Working through a computed minibinder series against Cas2: which edits help on a greasy strand face with one buried-looking acid

The residue to look at first on this target is a glutamate. It sits on a β-strand among valines and a tryptophan, a lone negative charge on a face that is otherwise largely greasy, and any binder lying across that face has to deal with it. The target is the CRISPR-associated endoribonuclease Cas2 from Betaproteobacteria, and the binder is an 84-residue helical minibinder.

Target sequence: MSSLVVLAYDIADDRRRRRAARLCEQRMMRVQESVFEAWLTPAELQRLLDNLHAEIDPHADQIRAYTLNLRDFGRRQVLGAMPAAAPVEDYYLC

Starting binder sequence: MRKIFRFLEKELLSLGDEQAREFLRSLKNSPELAKFYERNSDNAFEFFFFVVEFLQEYVRENGISPSTVRRILRAFYRFLRKFS

The two are predicted to dock like this:
């Protein structure tokens, strides 16, 4: 099931930043200099994050990914509450 | 920061979308926004992360169409482009 994902990064090194951008652009639309948006399945998002993690320096760089869960829009009222991805922990931070 | 919020408010109202208006009302009246203002930040990226996170929670708890969410996000991208 795809979710709408907003991904942003803060990467100071030009080479690492360009590599991260290239990875994001394979699956996502750039909407700002360091912000990308796309419909991704959980598997697609995880694979992208794994690839990004291999390119960044975890001591200098930061990646944030926000998943906006829209898949059960009409069914949320029937079920009461969607299983929540943790509100502020539903993004990748390294 | 109040200038960034005024810009966002205008953009959301211009959508002519009742669900976007409901989102705006929730944001304006939220204790989270009041707390964000107490930090006295002028950083457009900090406000952007704040509103994306607020939207994520809002979507989790409220019925809102995917098309409206996309339109709200585009308003976020517009203020980020203008103020960053």
């Amino acid at each position: 099931m795809s979710s709408l994902v907003v991904l942003a990064y803060d990467i100071a090194d030009d080479r690492r930043r360009r590599r991260a951008a290239r990875l994001c652009e394979q699956r996502m639309m750039r909407v700002q200099e360091s912000v990308f948006e796309a419909w991704l399945t959980p598997a697609e998002l995880q694979r992208l994050l794994d690839n990004l993690h291999a390119e960044i320096d975890p001591h200098a760089d930061q990646i944030r990914a926000y998943t906006l869960n829209l898949r059960d829009f009409g069914r949320r009222q029937v079920l009461g509450a969607m299983p929540a991805a943790a509100p502020v922990e539903d993004y990748y931070l390294c | 920061m109040r200038k960034i919020f005024r810009f966002l408010e205008k953009e959301l109202l211009s959508l002519g979308d009742e669900q976007a208006r409901e989102f705006l009302r929730s944001l304006k009246n939220s204790p989270e926004l009041a707390k964000f203002y107490e930090r006295n930040s002028d950083n457009a990226f900090e406000f952007f992360f704040f509103v994306v996170e607020f939207l994520q929670e809002y979507v989790r708890e409220n019925g809102i169409s995917p098309s409206t969410v996309r339109r709200i996000l585009r308003a976020f991208y517009r203020f980020l482009r203008k103020f960053s």

That glutamate is the target's E37. In the starting model the binder meets it twice from its fifth helix: R70 forms a salt bridge with it, and Y77 hydrogen-bonds to it. The rest of the contact is mostly nonpolar. From the binder's fourth helix, F48 rests on the target's V35, V52 on Y66 and V59 on L70, while L73 on the fifth helix covers L4, V6 and L68. Q56, also on the fourth helix, uses its side chain to hydrogen-bond to the backbone of the target's T67.

None of this was measured: the structures are modelled, and every verdict on binding comes from how a structure prediction model scored the interface. The rounds follow in order, each compared with the best design up to that point, which I'll call the reference.

Round 1 combined E53F on the binder's fourth helix with L80Q on its fifth. Computed binding went down by a large margin, so the starting design stayed the reference. E53 had rested against the target's V88, and L80 had only light contact with Q32 and V35. With both edits in, the model could no longer place the binder with confidence, so there are no new contacts to read. One possible factor is that L80Q put a polar side chain near a valine, but the two edits were never separated.

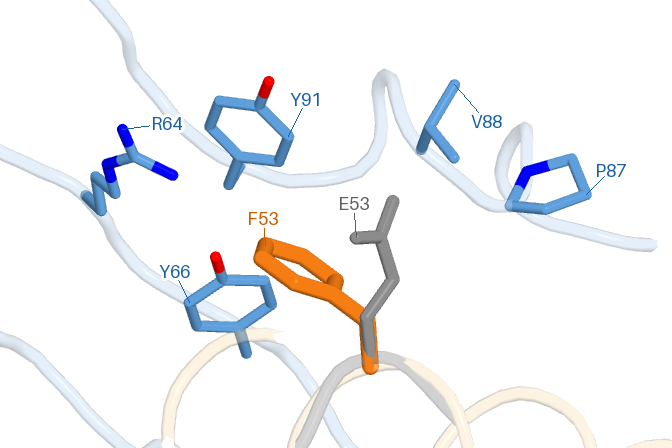
Close-up of E53F on the binder, laid onto the earlier design's pose, with the old side chain in gray, the new one in orange and the target's R64, Y66, P87, V88 and Y91 in blue. Here and below, any dashes link polar atoms that lie close in one sampled model; the text counts only contacts that most of the models share.

Round 2 tried E61N and Y77N together, and the pair was predicted to be strongly harmful. The reference did not change. E61 had only brushed the target's R76, while Y77 had been busy: it lay against V31 and E37, hydrogen-bonded to E37, and made a backbone hydrogen bond to Q32. The binder's placement became uncertain here too. Asparagine is much smaller than tyrosine and has no aromatic ring, so lost coverage around V31 may have contributed.

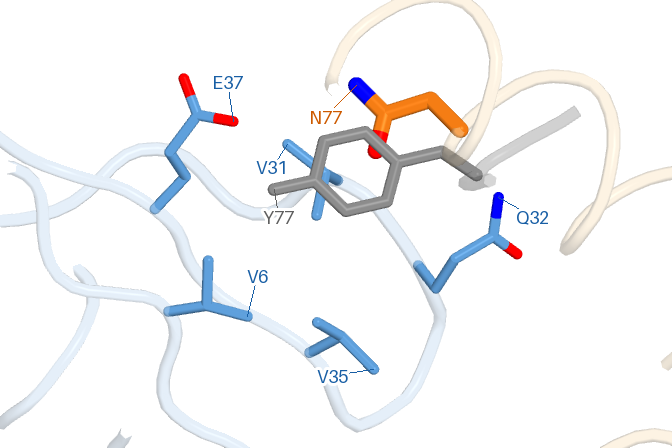
Close-up of Y77N on the binder, laid onto the earlier design's pose, with the target's V6, V31, Q32, V35 and E37.

The next round carried three edits: V52A, R70Q and Y77K. This set was predicted to bind far more weakly, and it was dropped. In the reference, V52 sat on the target's Y66, R70 held its salt bridge to E37 and also touched L4, and Y77 made the contacts described above. No dependable pose came back for the variant. Glutamine carries no charge, so R70Q could not have kept the salt bridge, which is a plausible part of the loss. Whether the lysine at 77 could have stood in for that charge can't be told from this set.

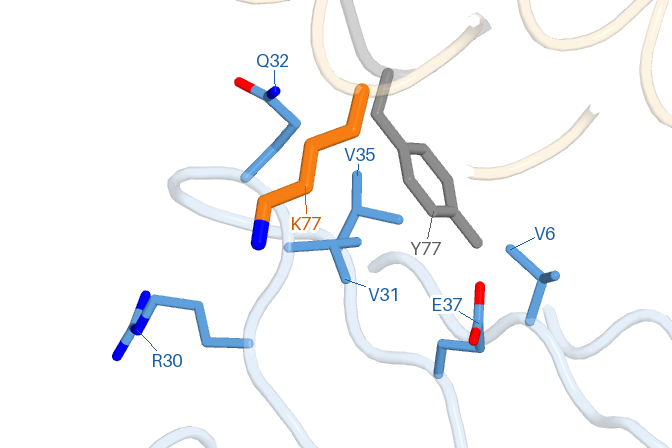
Close-up of Y77K on the binder, laid onto the earlier design's pose, with the target's V6, R30, V31, Q32, V35 and E37.

Round 4 put E53L and R70W into the reference. Predicted binding was much weaker, and the reference stood. E53 had been in contact with the target's V88, and R70 with L4 and E37. The model gave no trustworthy position for the new side chains. Tryptophan is large and nonpolar enough to suit a neighbor like L4, but it is uncharged and cannot replace a salt bridge to E37, which may be why the pair fared badly.

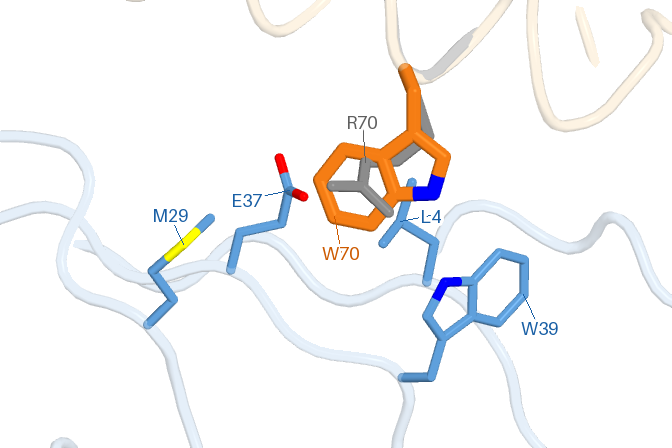
Close-up of R70W on the binder, laid onto the earlier design's pose, with the target's L4, M29, E37 and W39.

In round 5 the edits were E53M and V59Y, both on the fourth helix. They were predicted to diminish binding sharply, and neither was kept. E53 had touched V88 of the target and V59 had sat on L70. The variant's pose was too uncertain to show where the methionine or the tyrosine would go. Tyrosine is considerably bulkier than valine, so crowding near L70 is a reasonable guess, though no more than that.

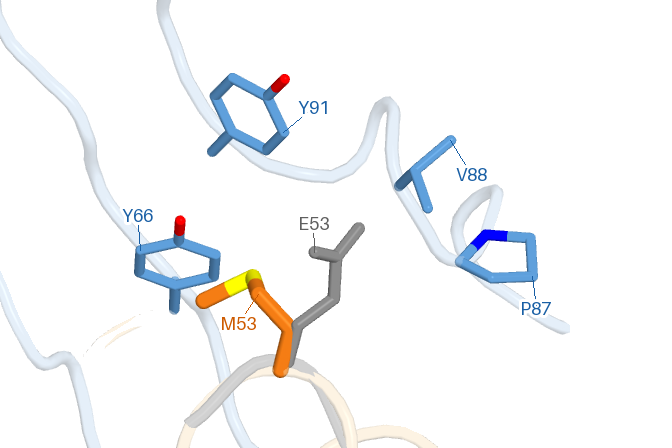
Close-up of E53M on the binder, laid onto the earlier design's pose, with the target's Y66, P87, V88 and Y91.

Round 6 brought F48W, E61Q and Y77K. Computed binding fell a long way, leaving the reference as it was. F48 had covered the target's V35, E61 had made slight contact with R76, and Y77 had its usual place beside V31, Q32 and E37. Again the model could not settle on a pose. Lysine has the positive charge to attract E37 but lacks tyrosine's aromatic ring, and that trade may have cost more than it gave. The tryptophan at 48 could equally be involved.

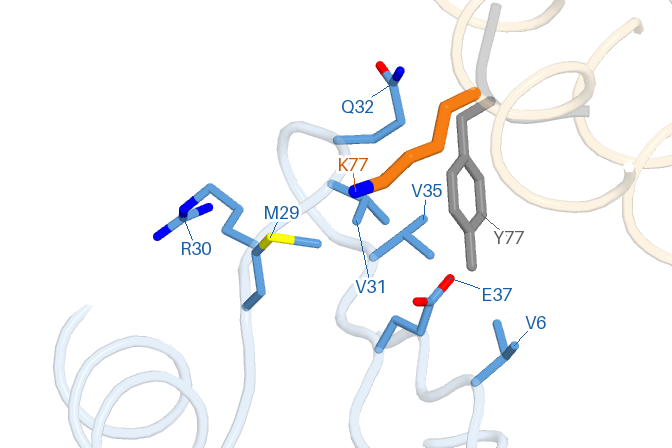
Close-up of Y77K on the binder, laid onto the earlier design's pose, with the target's V6, M29, R30, V31, Q32, V35 and E37.

Round 7 changed both of the binder residues that reach E37, with R70M and Y77R. The pair was predicted to be harmful, again by a large margin, and was not carried forward. On paper it moves the positive charge from position 70 to position 77. The reference had a salt bridge from R70 and a hydrogen bond from Y77 to that glutamate, and the variant had no reliably modelled contacts to replace them. The likeliest reading is that an arginine at 77 does not make up for losing both original side chains.

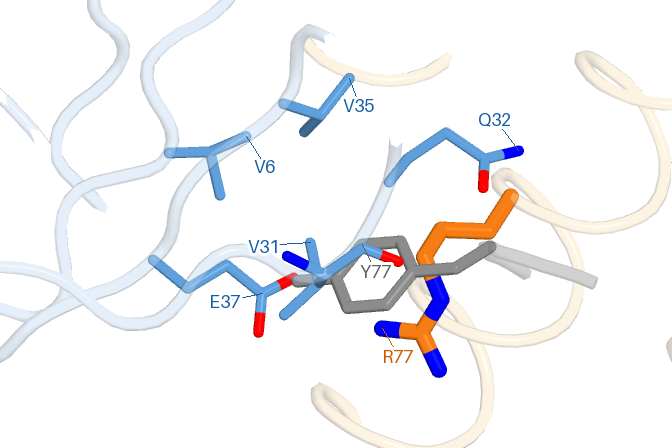
Close-up of Y77R on the binder, with the target's V6, V31, Q32, V35 and E37.

Round 8 moved to the far end of the fourth helix and the loop after it, with R60V and I64E. The variant was predicted to bind much more weakly, so the reference held. R60 had made a backbone hydrogen bond to the target's R76, and I64 in the loop had lightly touched F73. The pose was lost. I64E places a charged side chain where a greasy one had faced an aromatic ring, which is a fair suspect, but R60V was changed at the same time.

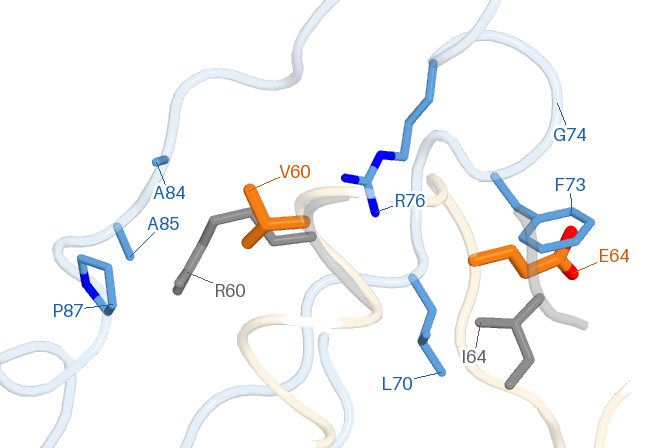
Close-up of R60V and I64E on the binder, laid onto the earlier design's pose, with the target's L70, F73, G74, R76, A84, A85 and P87.

Round 9 tested Q56M, E57K and L80F. Computed binding dropped heavily, and the set was discarded. Q56 had hydrogen-bonded through its side chain to the backbone of the target's T67 and had also lain on L68. E57 had no lasting contact with the target, and L80 had only a faint one with Q32 and V35. Nothing in the variant's pose could be trusted. Methionine can cover a leucine but cannot form that hydrogen bond, so an unmet polar group on the strand may be part of the cost.

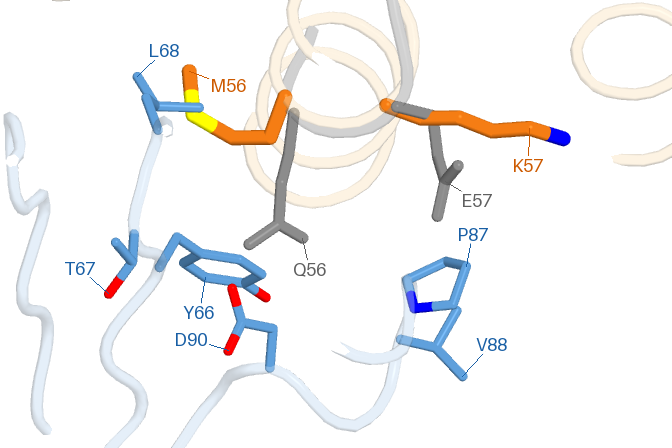
Close-up of Q56M and E57K on the binder, laid onto the earlier design's pose, with the target's Y66, T67, L68, P87, V88 and D90.

Round 10 trimmed three side chains: E53D, V59S and R81A. Predicted binding was far weaker, and the reference stayed put. This time the new contacts could be read. D53 rested on the target's Y66 instead of V88, S59 grazed L68 where V59 had sat firmly on L70, and A81 kept only a trace of R81's contact with Q32. The simplest inference is that smaller side chains at 59 and 81 covered less of the target.

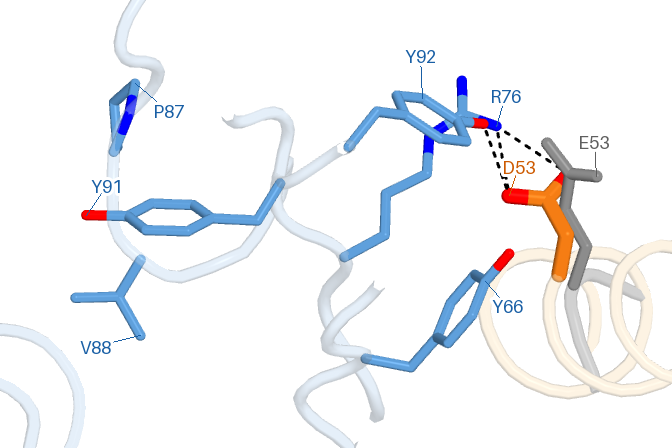
Close-up of E53D on the binder, with the target's Y66, R76, P87, V88, Y91 and Y92.

Round 11 returned to the end of the fourth helix with R60E, plus G63P in the loop. The pair was predicted to be helpful, a plain gain, and it became the new reference. R60's backbone hydrogen bond to the target's R76 was gone, and E60 lightly touched N69 and R71 instead. P63 settled on F73, which G63 had barely met, and V59 picked up L68. A negative side chain near the target's R71 makes sense by charge, and proline offers more nonpolar surface than glycine, but the two edits can't be given separate credit.

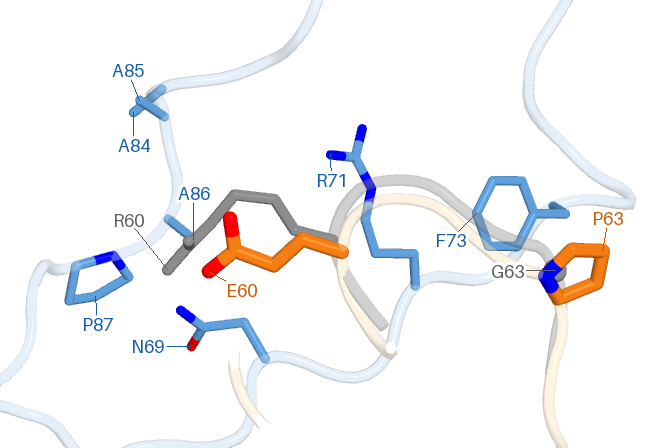
Close-up of R60E and G63P on the binder, with the target's N69, R71, F73, A84, A85, A86 and P87.

Round 12 added V52M on the fourth helix, with P66L and R81K on the fifth. This set was predicted to bind more tightly, again a plain improvement, and all three edits were carried forward. M52 kept V52's contact with the target's Y66 and added V6. L66 covered W39 as well as L70, where P66 had only L70 in the reference. K81 stayed on Q32. Elsewhere L55 gained L68, E60 gained N69 and Y77 gained V35, while R70 and L73 both let go of L4. Longer nonpolar side chains at 52 and 66 probably covered more of this greasy surface.

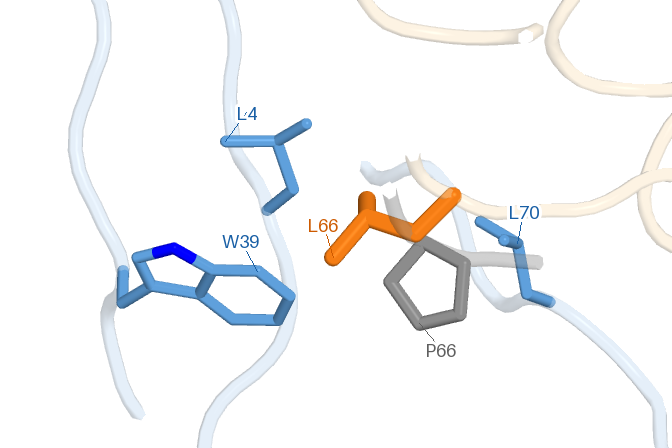
Close-up of P66L on the binder, with the target's L4, W39 and L70.

Round 13 applied E60F and L73G to that new reference. Computed binding went down by a wide margin, and neither edit was kept. E60 had by now been hydrogen-bonding to the target's N69, and L73 had been sitting on V6 and L68. The variant had no pose worth interpreting. Glycine has no side chain to cover V6 and L68, and phenylalanine's cannot hydrogen-bond to N69, so either change could plausibly hurt.

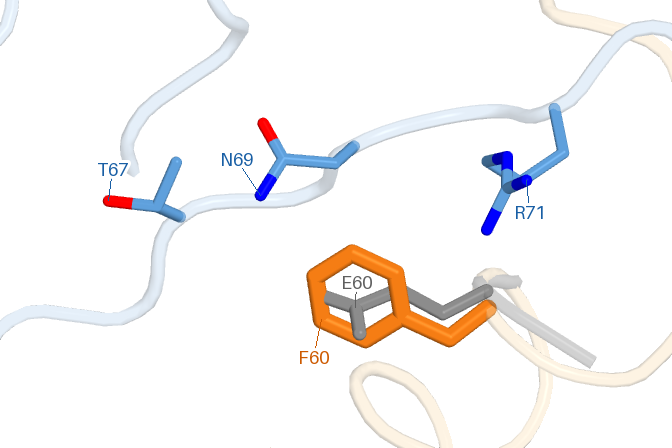
Close-up of E60F on the binder, laid onto the earlier design's pose, with the target's T67, N69 and R71.

Round 14 took in F49L, Q56L and R74E. The trio was predicted to be strongly harmful, and the reference was unchanged. F49 had lain against the target's R64. Q56 had touched Y66 and L68 while its side chain hydrogen-bonded to T67's backbone, and R74 had no steady contact at all. The model lost its confidence in the placement. As with the methionine tried earlier at 56, leucine is nonpolar and cannot keep that hydrogen bond, which may explain some of the drop.

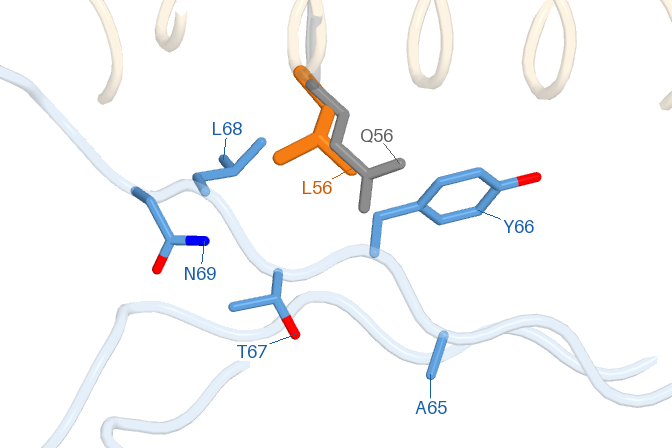
Close-up of Q56L on the binder, laid onto the earlier design's pose, with the target's A65, Y66, T67, L68 and N69.

Round 15 introduced two tyrosines, F49Y and R70Y. Predicted binding was much weaker, and the reference carried on. F49 had been resting on R64 of the target, and R70 had its salt bridge to E37. No new contacts could be assigned with any confidence. Tyrosine is neutral, so the salt bridge could not survive R70Y, and that is the most natural suspect. F49Y adds only a hydroxyl, and its share is unknown.

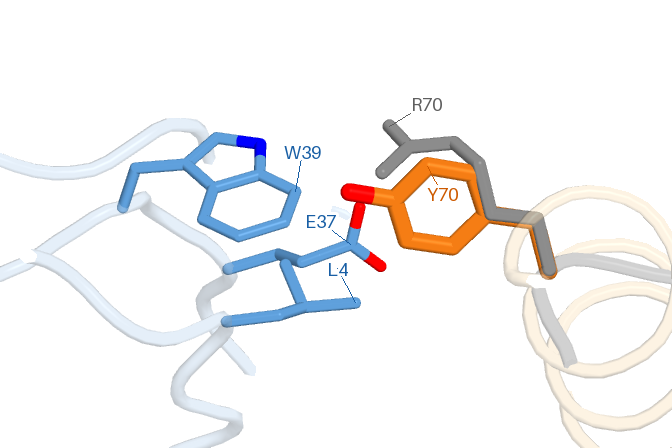
Close-up of R70Y on the binder, laid onto the earlier design's pose, with the target's L4, E37 and W39.

Round 16 made two modest changes on the fourth helix, F45L and E53D. They were predicted to boost binding, a plain step up, and the pair became the reference. F45 had hardly met the target's Y9, whereas L45 lay against D10. D53 made light contact with R64 and Y66, where E53 had touched only Y66. These contacts don't really explain the gain: leucine beside an aspartate is not an obvious improvement, and the contacts at 53 stayed slight.

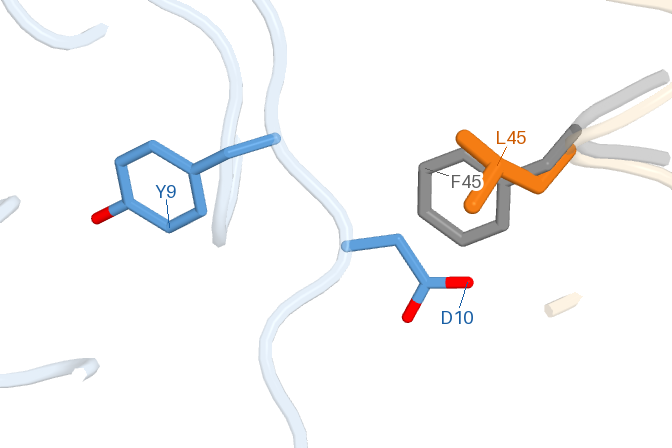
Close-up of F45L on the binder, with the target's Y9 and D10.

Round 17 tried D53Y and E60R. The pair was predicted to bind far more weakly and was rejected. D53 had touched the target's R64 and Y66 lightly. E60 had hydrogen-bonded to N69 and, through its backbone, to R71. The variant's pose could not be relied on. E60R puts a positive side chain close to the target's R71, so charge repulsion is a sensible inference, with the bulk of Y53 as an unseparated alternative.

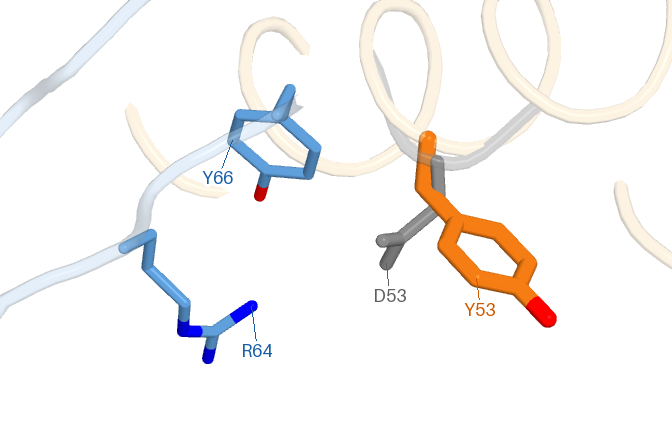
Close-up of D53Y on the binder, laid onto the earlier design's pose, with the target's R64 and Y66.

That was the final round, so the best design overall is the one from round 16. It carries F45L, V52M, E53D, R60E, G63P, P66L and R81K, and its predicted binding is far stronger than the starting design's, with an interface modelled confidently.

Final binder sequence: MRKIFRFLEKELLSLGDEQAREFLRSLKNSPELAKFYERNSDNALEFFFFVMDFLQEYVEENPISLSTVRRILRAFYRFLKKFS

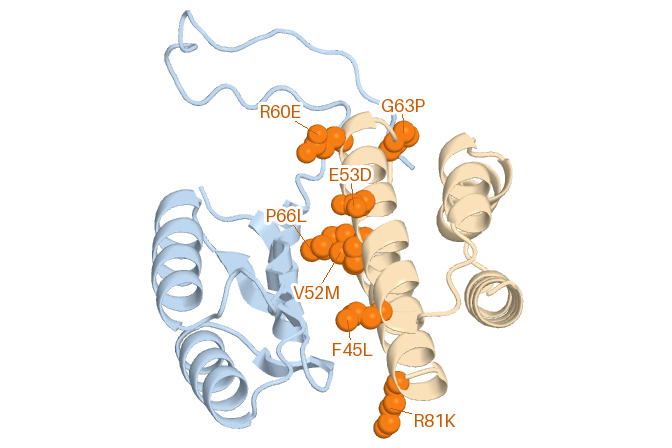
The whole final complex, with the target in pale blue, the binder in pale orange and the side chains that differ from the start as orange spheres.

So what does this target want from a binder, going by the predictions? Around the target's E37, they favor an arginine at 70 and a tyrosine at 77. Glutamine, tryptophan, methionine and tyrosine at 70 all sat in losing sets, as did asparagine, lysine and arginine at 77. Every one of those sets held other edits, so the case is consistent rather than proven.

Across the greasy strands, the predictions favor nonpolar side chains of good size: F48 on V35, M52 on V6 and Y66, V59 on L68 and L70, L66 on W39 and L70, and L73 on V6 and L68. Shrinking 52 to alanine, 59 to serine or 73 to glycine only appeared in sets that lost, but so did enlarging 48 to tryptophan or 59 to tyrosine, so bigger is not automatically better.

Position 56 seems to want a side chain that can hydrogen-bond to T67's backbone, since methionine and leucine both came with large losses. At 60, near N69 and R71, glutamate is favored, while valine, phenylalanine and arginine all appeared in losing sets. Proline at 63 gives F73 something to rest against. At 53, phenylalanine, leucine, methionine and tyrosine all turned up in failures. Aspartate appeared in one failure and one gain, so a small acid looks tolerated there rather than proven helpful. At 81, lysine kept the contact with Q32 that alanine mostly lost.

What to avoid, then, is giving up the charge at 70, the aromatic ring at 77 or the polar side chain at 56 in exchange for plain grease. Most of these edits were only ever tested in company, so single changes at 70, 77 and 56 would be the most informative ones to model next.